# Side-chain replacements in a minibinder against a Lokiarchaeota protein

The target was a 3-hydroxyacyl-CoA dehydrogenase C-terminal domain-containing protein from a Candidatus Lokiarchaeota archaeon, and the sequence may represent a single domain. Its site was largely helical, spanning target residues I14 to E29, T37 to M46 and L69 to F78, together with neighbouring loops.

Target sequence: MKHEGKAGLSSQEIYYAIQLNEGCRLLEEGIVTSYKTIDDTMLAGMDLPGPFGPGKRSYEKWSKLLEELSAKSGIKYFQPCELMKSGEFVKMR

Starting binder, 94 residues: MARLSEEELRRMAEKFVKRLLAESPEGDEEEERPSRKRVFILFALSQFFSGVPSLSLEDILEVAEEIERVYESPEITEEEVMERFLSLYERRRR

In silico complex, binder last:
Amino acid sequence: MKHEGKAGLSSQEIYYAIQLNEGCRLLEEGIVTSYKTIDDTMLAGMDLPGPFGPGKRSYEKWSKLLEELSAKSGIKYFQPCELMKSGEFVKMR
Amino acid sequence: MARLSEEELRRMAEKFVKRLLAESPEGDEEEERPSRKRVFILFALSQFFSGVPSLSLEDILEVAEEIERVYESPEITEEEVMERFLSLYERRRR
């Protein structure tokens, strides 16, 4: 059984999952219309990779991770939005 | 992000928010939209994850709870969101 008491098991993936979810909420609400814009702006403004590059392939896994985290913690912010769960954000390039 | 001053973080946040919202379909005038707080949240998450090298699960939960409060409280201003982020961030850097 893997029981990683800190962010070891889930640190990188949970970070990306949370960021992808927030980015997808921005897209869902029409605040931004392109996931590439989000990733490009994160790189330009913060010198950080954005979540959408890897998220195009991992959103199903990351959605399940967030659902589990939301259920365990009781924190609704973790719940993946519909755009993230469906993967439809990939059409919003 | 170690050692960035509060002033530098605020400047980065403003540039990030302005750059991202320049692509908004409704943002042809840089009037404040409810979206500024939402973009600040993405900035804060990203800085927190990159700037604290060994975040615990407890730390992640705390940030998520704070964001949830921001979502639930429309009266919280963009400046207050930044202040809450800085407070959480400074506690973790010690």

All structures and outcomes here came from computer prediction, and none was measured in a laboratory. Each design was made from the current lead, initially the starting binder, and compared with it. Replacements always refer to binder residues.

## Helices 2 and 3

Design 1 combined F49N+A64L+I67L+E68W. F49 had packed against target Y15, I18 and Q19, A64 against target F78 and I67 against target Y77, while E68 hydrogen-bonded to the target backbone at K76 and Y77. The design came out behind in the prediction. N49 retained only target Y15, L67 lost steady contact, and W68 lay against target Y77 without the hydrogen bonds. These losses probably outweighed the added reach of L64 to target I18.

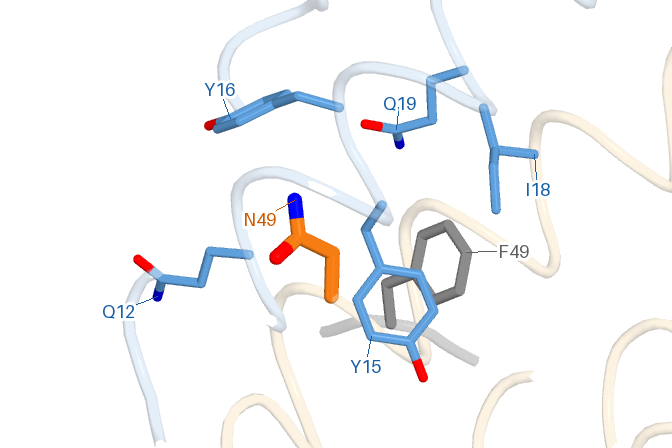
F49N with target Q12, Y15, Y16, I18 and Q19; in close-ups the old side chain is gray, the new one orange and target residues blue. Here and below, any dashes link polar atoms that lie close in one sampled model; the discussion ignores those that don't recur across predictions.

Design 2 carried R38D, at a helix 2 arginine that formed a salt bridge with target E29 and leaned on target I31. Computed binding went down sharply. The aspartate still touched I31 but placed a negative charge beside E29, which likely turned attraction into repulsion.

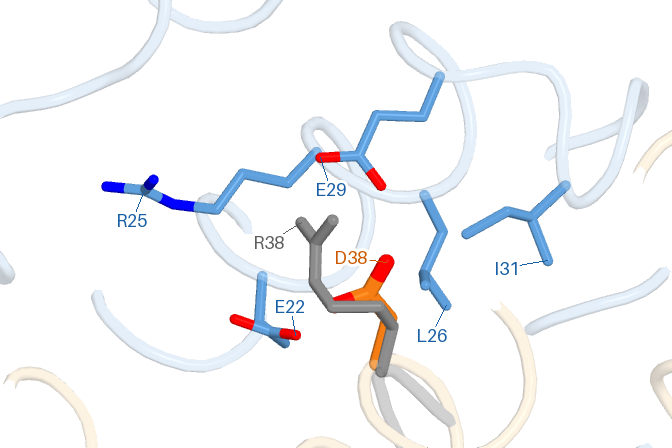
R38D with target E22, R25, L26, E29 and I31.

Design 3 paired P34Y+S46A in helix 2. P34 had no stable contact, whereas S46 hydrogen-bonded to target Q19 and touched target M46. The modelled interface improved, and this became the current lead. Y34 hydrogen-bonded to target E29 and rested on target I31, while A46 kept the methionine contact without the hydrogen bond. The tyrosine's new foothold was a plausible cause, although neither replacement was tested alone.

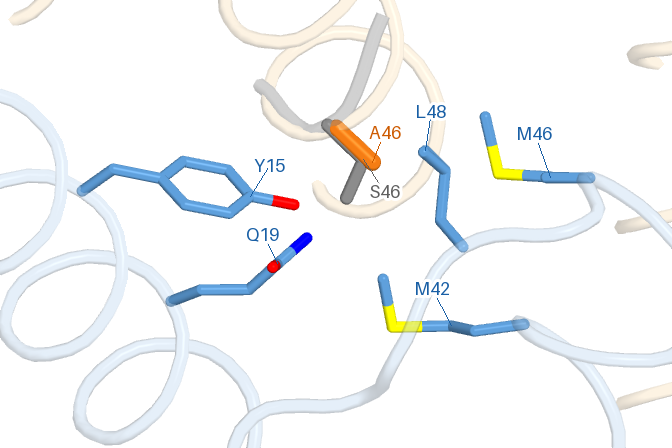
S46A with target Y15, Q19, M42, M46 and L48.

Design 4 introduced L45Q+S56Q. L45 in helix 2 had packed against target I18 and E22, and loop residue S56 only grazed target K6. Computed binding was essentially unchanged, so the current lead stayed. Q45 traded its packing for a hydrogen bond to target Y77, perhaps an even exchange, and Q56 made no lasting contact.

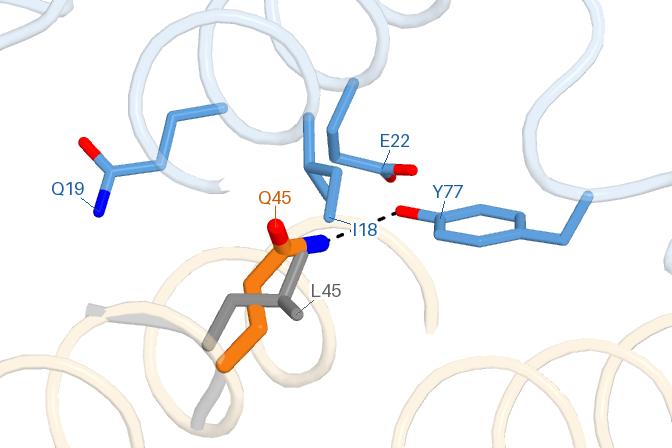
L45Q with target I18, Q19, E22 and Y77.

Design 5 made S35V+F49L in helix 2. In the current lead, S35 brushed target I31 and F49 lay against target Y15. This pair came out behind in the prediction. V35 packed against I31 and L49 against Y15 and I18, but the binder shifted, and its F16 left target M42 and M46. That displacement may have cost more than the local packing returned.

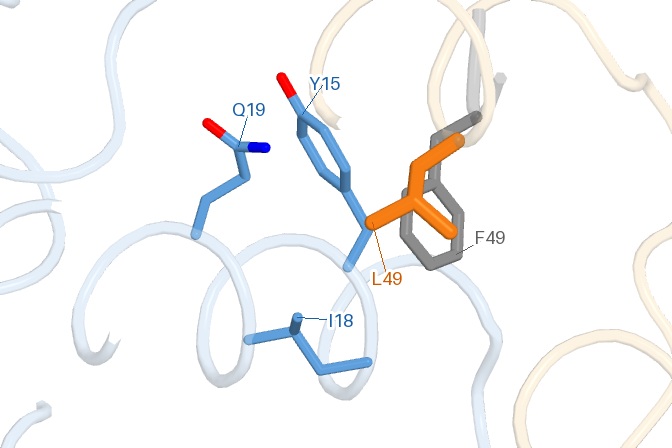
F49L with target Y15, I18 and Q19.

## Helix 1 and contacts across the site

Design 6 tested L20R, at a helix 1 leucine nestled among target V32, T37, I38 and T41. The modelled interface deteriorated. R20 found no steady partner, binder F16 lost target M42 and M46, and binder S24 lost its hydrogen bond to the backbone of target I31. A long, charged side chain apparently did not suit this largely nonpolar hollow.

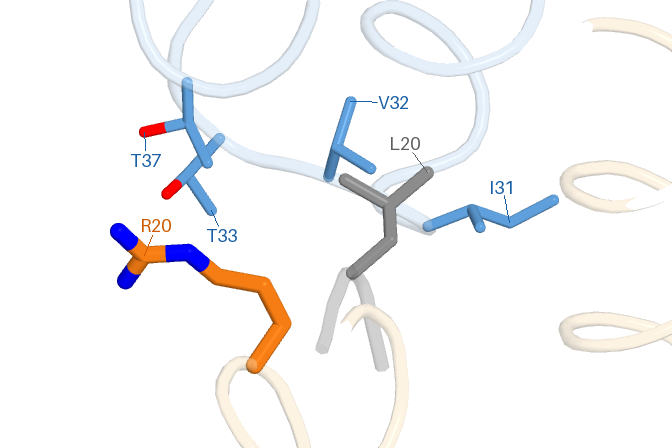
L20R, with the old binder laid onto the new pose, beside target I31, V32, T33 and T37.

Design 7 carried E68Q in helix 3, where the glutamate touched target K76 and hydrogen-bonded to the target backbone at K76 and Y77. Computed binding went up, making this the current lead. Q68 packed against both residues and kept the bond to Y77, while binder L55 and I60 gained contact with target Y15. A neutral amide may have suited this spot because it preserved hydrogen bonding without the cost of partly burying a charge.

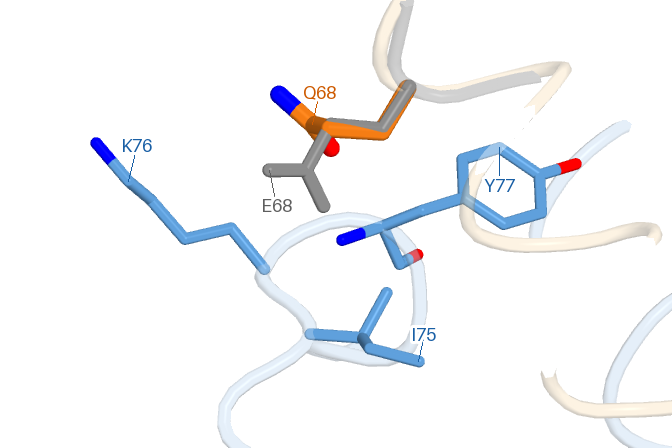
E68Q with target I75, K76 and Y77.

Design 8 combined P25V+V39T+L42Q+F49I. Loop residue P25 had skimmed target G30, and V39 lightly touched target L26 and I31. L42 packed against target E22 and L26, and F49 against target Y15, I18 and Q19. The combination came out behind in the prediction. V25 had no steady contact, T39 met L26, Q42 added hydrogen bonds to the target backbone at Q19 and G23, and I49 lost I18. Burying a polar group at 42 or removing the ring at 49 could have been responsible.

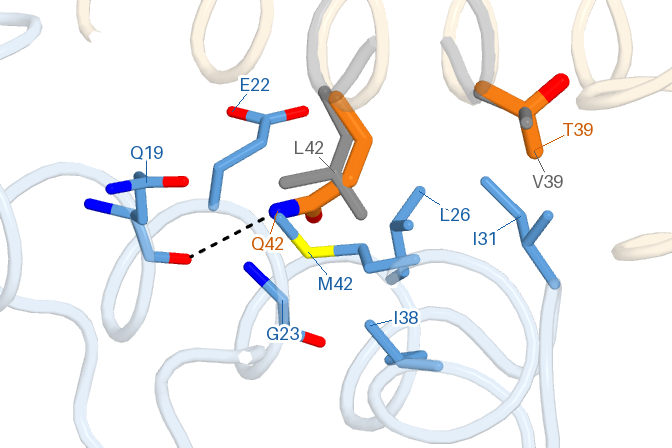
L42Q and V39T with target Q19, E22, G23, L26, I31, I38 and M42.

Design 9 joined F16L+E23R. F16 in helix 1 had covered target T41, M42 and M46, while loop residue E23 made only slight contact with target T37. Computed binding went down. The pose shifted, with L16 moving to target V32 and T37, binder L20 losing target I38 and T41, and R23 left without a regular partner. The phenyl ring may have held helix 1 in register, though its role was not isolated.

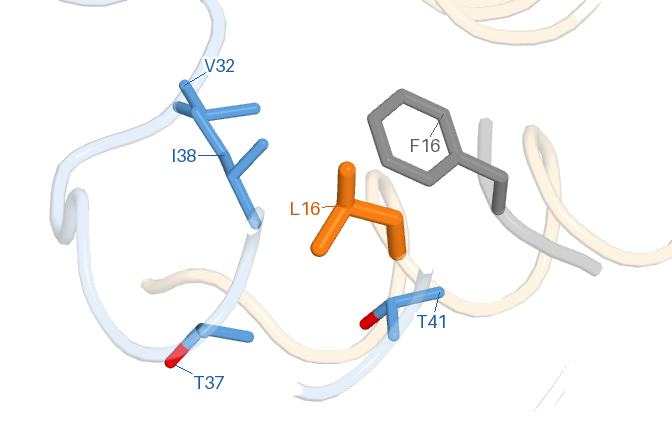
F16L, with the old binder laid onto the new pose, beside target V32, T37, I38 and T41.

Design 10 made L9F, at a helix 1 position with no persistent target contact. The prediction was about level with the current lead, which was retained. F9 also stayed clear of the target, so its extra bulk presumably had nothing to act on.

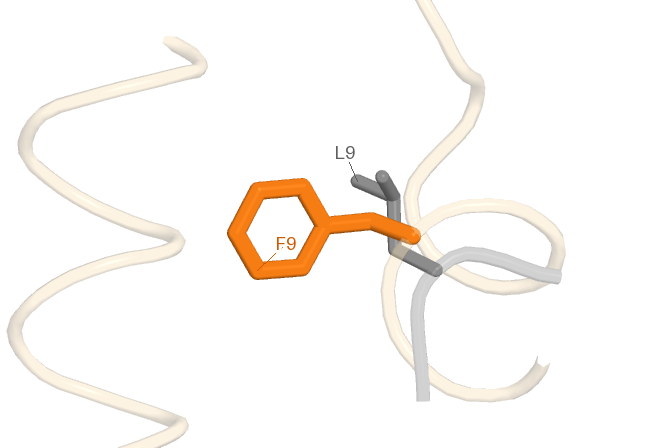
L9F, with no target residue close enough to be drawn.

## Helix 2 and its neighbours

Design 11 tested L45M, replacing the leucine that lay against target I18 and E22. The modelled interface deteriorated. M45 kept both contacts and added target Q19, but its binder neighbours lost packing: I41 with target E22, L42 with target L26 and F49 with target Q19. Methionine may have unsettled them, although the contacts did not clearly explain why glutamine had been tolerated here.

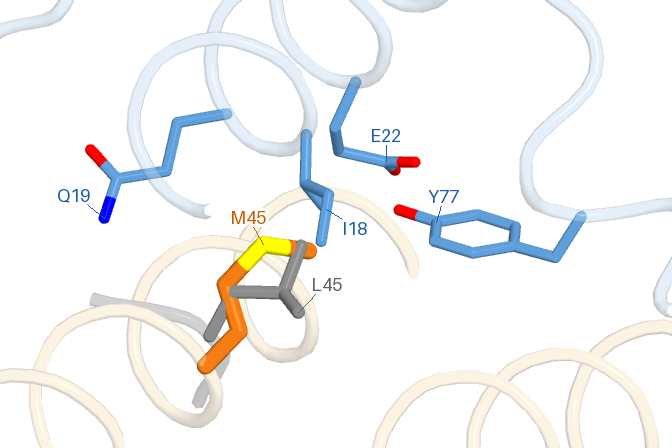
L45M with target I18, Q19, E22 and Y77.

Design 12 carried R38E. By then, R38 formed salt bridges with target E22 and E29 and packed against target L26 and I31. Computed binding went down. E38 preserved the packing but set its negative charge near both glutamates. Together with R38D, this suggested that the position depended on charge complementarity.

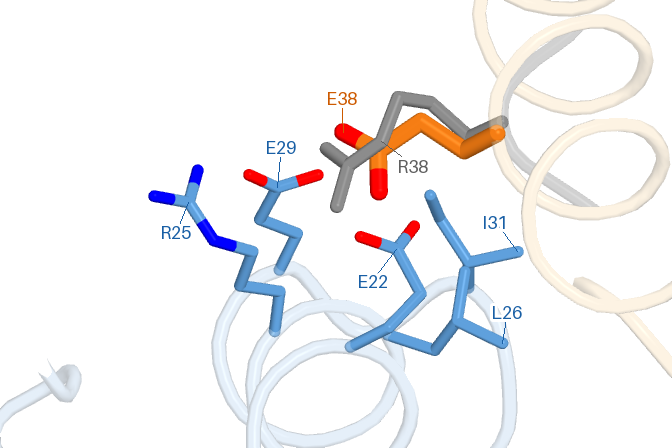
R38E with target E22, R25, L26, E29 and I31.

Design 13 combined L20F+F43L+F49L+S50D. L20 had sat among target V32, T37, I38 and T41, and F43 against target M46. F49 covered target Y15, I18 and Q19, and S50 touched target L48. The design came out far behind in the prediction. F20 moved off I38 and T41 toward target T33 and S34, and L49 retained only Y15. L43 and D50 kept their partners, the latter putting a charge against a leucine. Poorer fit at several places probably added up.

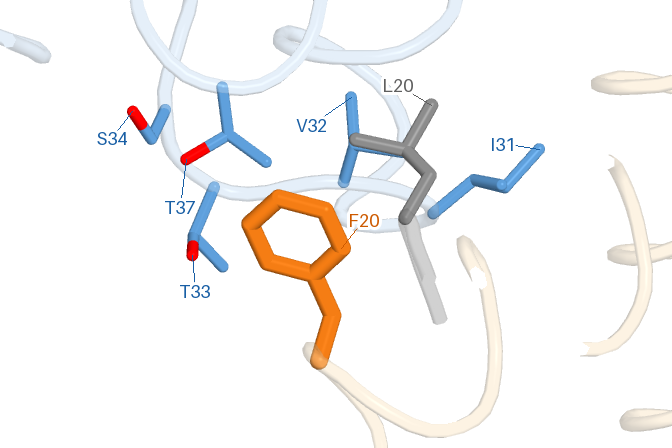
L20F, with the old binder laid onto the new pose, beside target I31, V32, T33, S34 and T37.

## The margins of the site

Design 14 introduced S35N+Q47M+S50A+L61E. S35 and Q47 had only glancing contact with target I31 and M46, respectively. S50 touched target L48, and L61 in helix 3 packed against target I75 and F78. The modelled interface improved, and all these replacements passed into the current lead. N35 settled against I31, M47 remained marginal, A50 kept L48, and E61 added target S73 to its earlier partners. Alanine may have suited the nonpolar L48, and glutamate could pack through its stem, but no replacement could be credited individually.

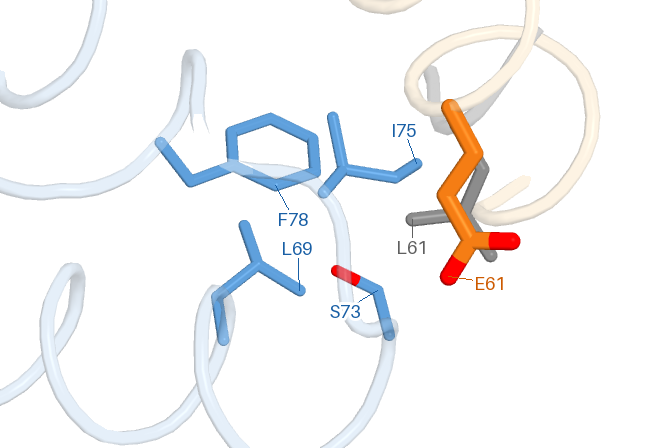
L61E with target L69, S73, I75 and F78.

Design 15 made N35L+F49I+E61D+Q68F. N35 had rested on target I31, F49 on target Y15, I18 and Q19, and E61 on target S73, I75 and F78. Q68 hydrogen-bonded to the backbone of target Y77. Computed binding went down steeply. L35 kept I31, but I49 left I18 and Q19, lying against target Y15 and Y16 with a backbone hydrogen bond to target Q12. The shorter D61 scarcely reached S73, and F68 had no stable contact. Loss of these helix 3 attachments likely contributed.

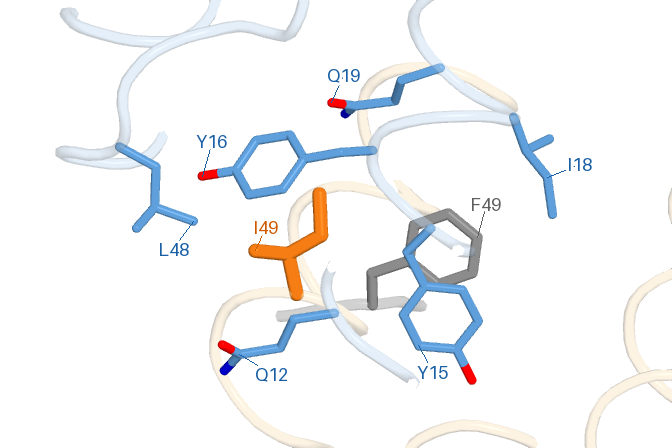
F49I with target Q12, Y15, Y16, I18, Q19 and L48.

Design 16 combined E23Q+L42I+L57N+A64R. E23 had grazed target T37, and L57 in helix 3 brushed target G8, S10 and L69. L42 packed against target E22 and L26, and A64 against target Y77 and F78. The modelled interface deteriorated severely. The binder could not be placed reliably, so no new contacts could be read. Crowding by arginine at 64 or by the β-branched isoleucine at 42 was only a conjecture.

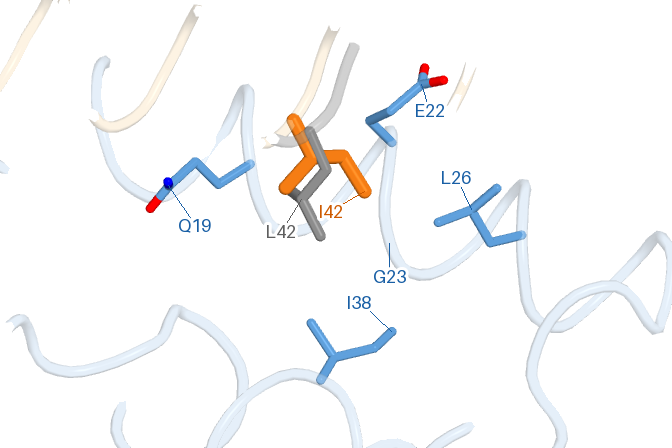
L42I with target Q19, E22, G23, L26 and I38.

Design 17 tested S54D, at a loop serine in faint contact with target L9. Computed binding held roughly steady, and the replacement was not kept. D54 made no consistent contact, suggesting that its charge remained in solvent.

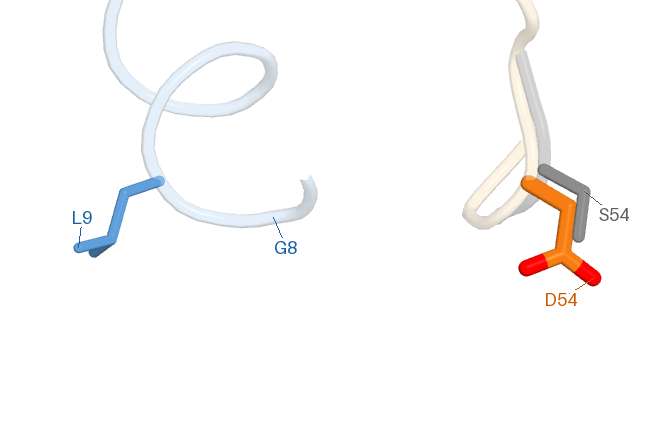
S54D with target G8 and L9.

## What the target wants from a binder

Design 14 was the best overall, carrying P34Y+S35N+S46A+Q47M+S50A+L61E+E68Q. It came out far ahead of the starting binder in the prediction, with a confidently modelled interface.

Final sequence: MARLSEEELRRMAEKFVKRLLAESPEGDEEEERYNRKRVFILFALAMFFAGVPSLSLEDIEEVAEEIQRVYESPEITEEEVMERFLSLYERRRR

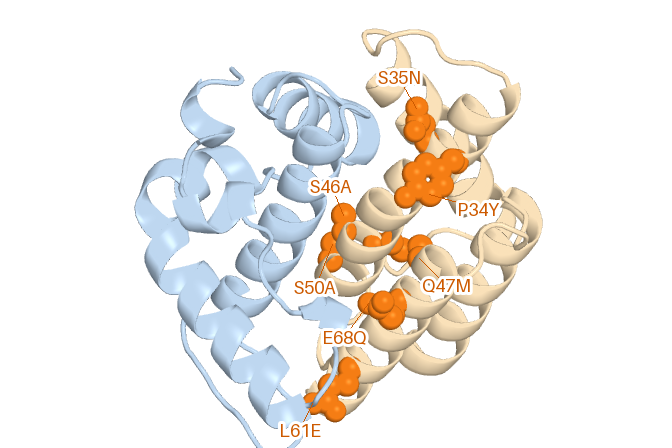
The whole final complex, with the target pale blue, the binder pale orange and side chains that differ from the start as orange spheres.

The predictions favored a positive side chain at binder position 38, facing target E22 and E29, with binder Y34 and Y71 hydrogen-bonding to those glutamates. They also favored leucine at 20 in the hollow around target V32 and I38, and neutral glutamine at 68 against the backbone of target Y77. Leucine at 45 was preferred to methionine.

Evidence from combined replacements was less direct. It supported phenylalanine at 16 over target M42 and M46, phenylalanine at 49 over target Y15, I18 and Q19, and leucine at 42 against target E22 and L26. It also pointed to alanine at 46, 50 and 64, and to a side chain at 61 long enough to reach target I75 and F78.

The clearest things to avoid were acidic residues at 38 and arginine at 20. Every design that replaced F49 or put an aromatic ring at 68 also came out behind in the prediction, though always alongside other changes. Replacements at binder positions 9 and 54, which lacked firm contacts, made little difference to computed binding.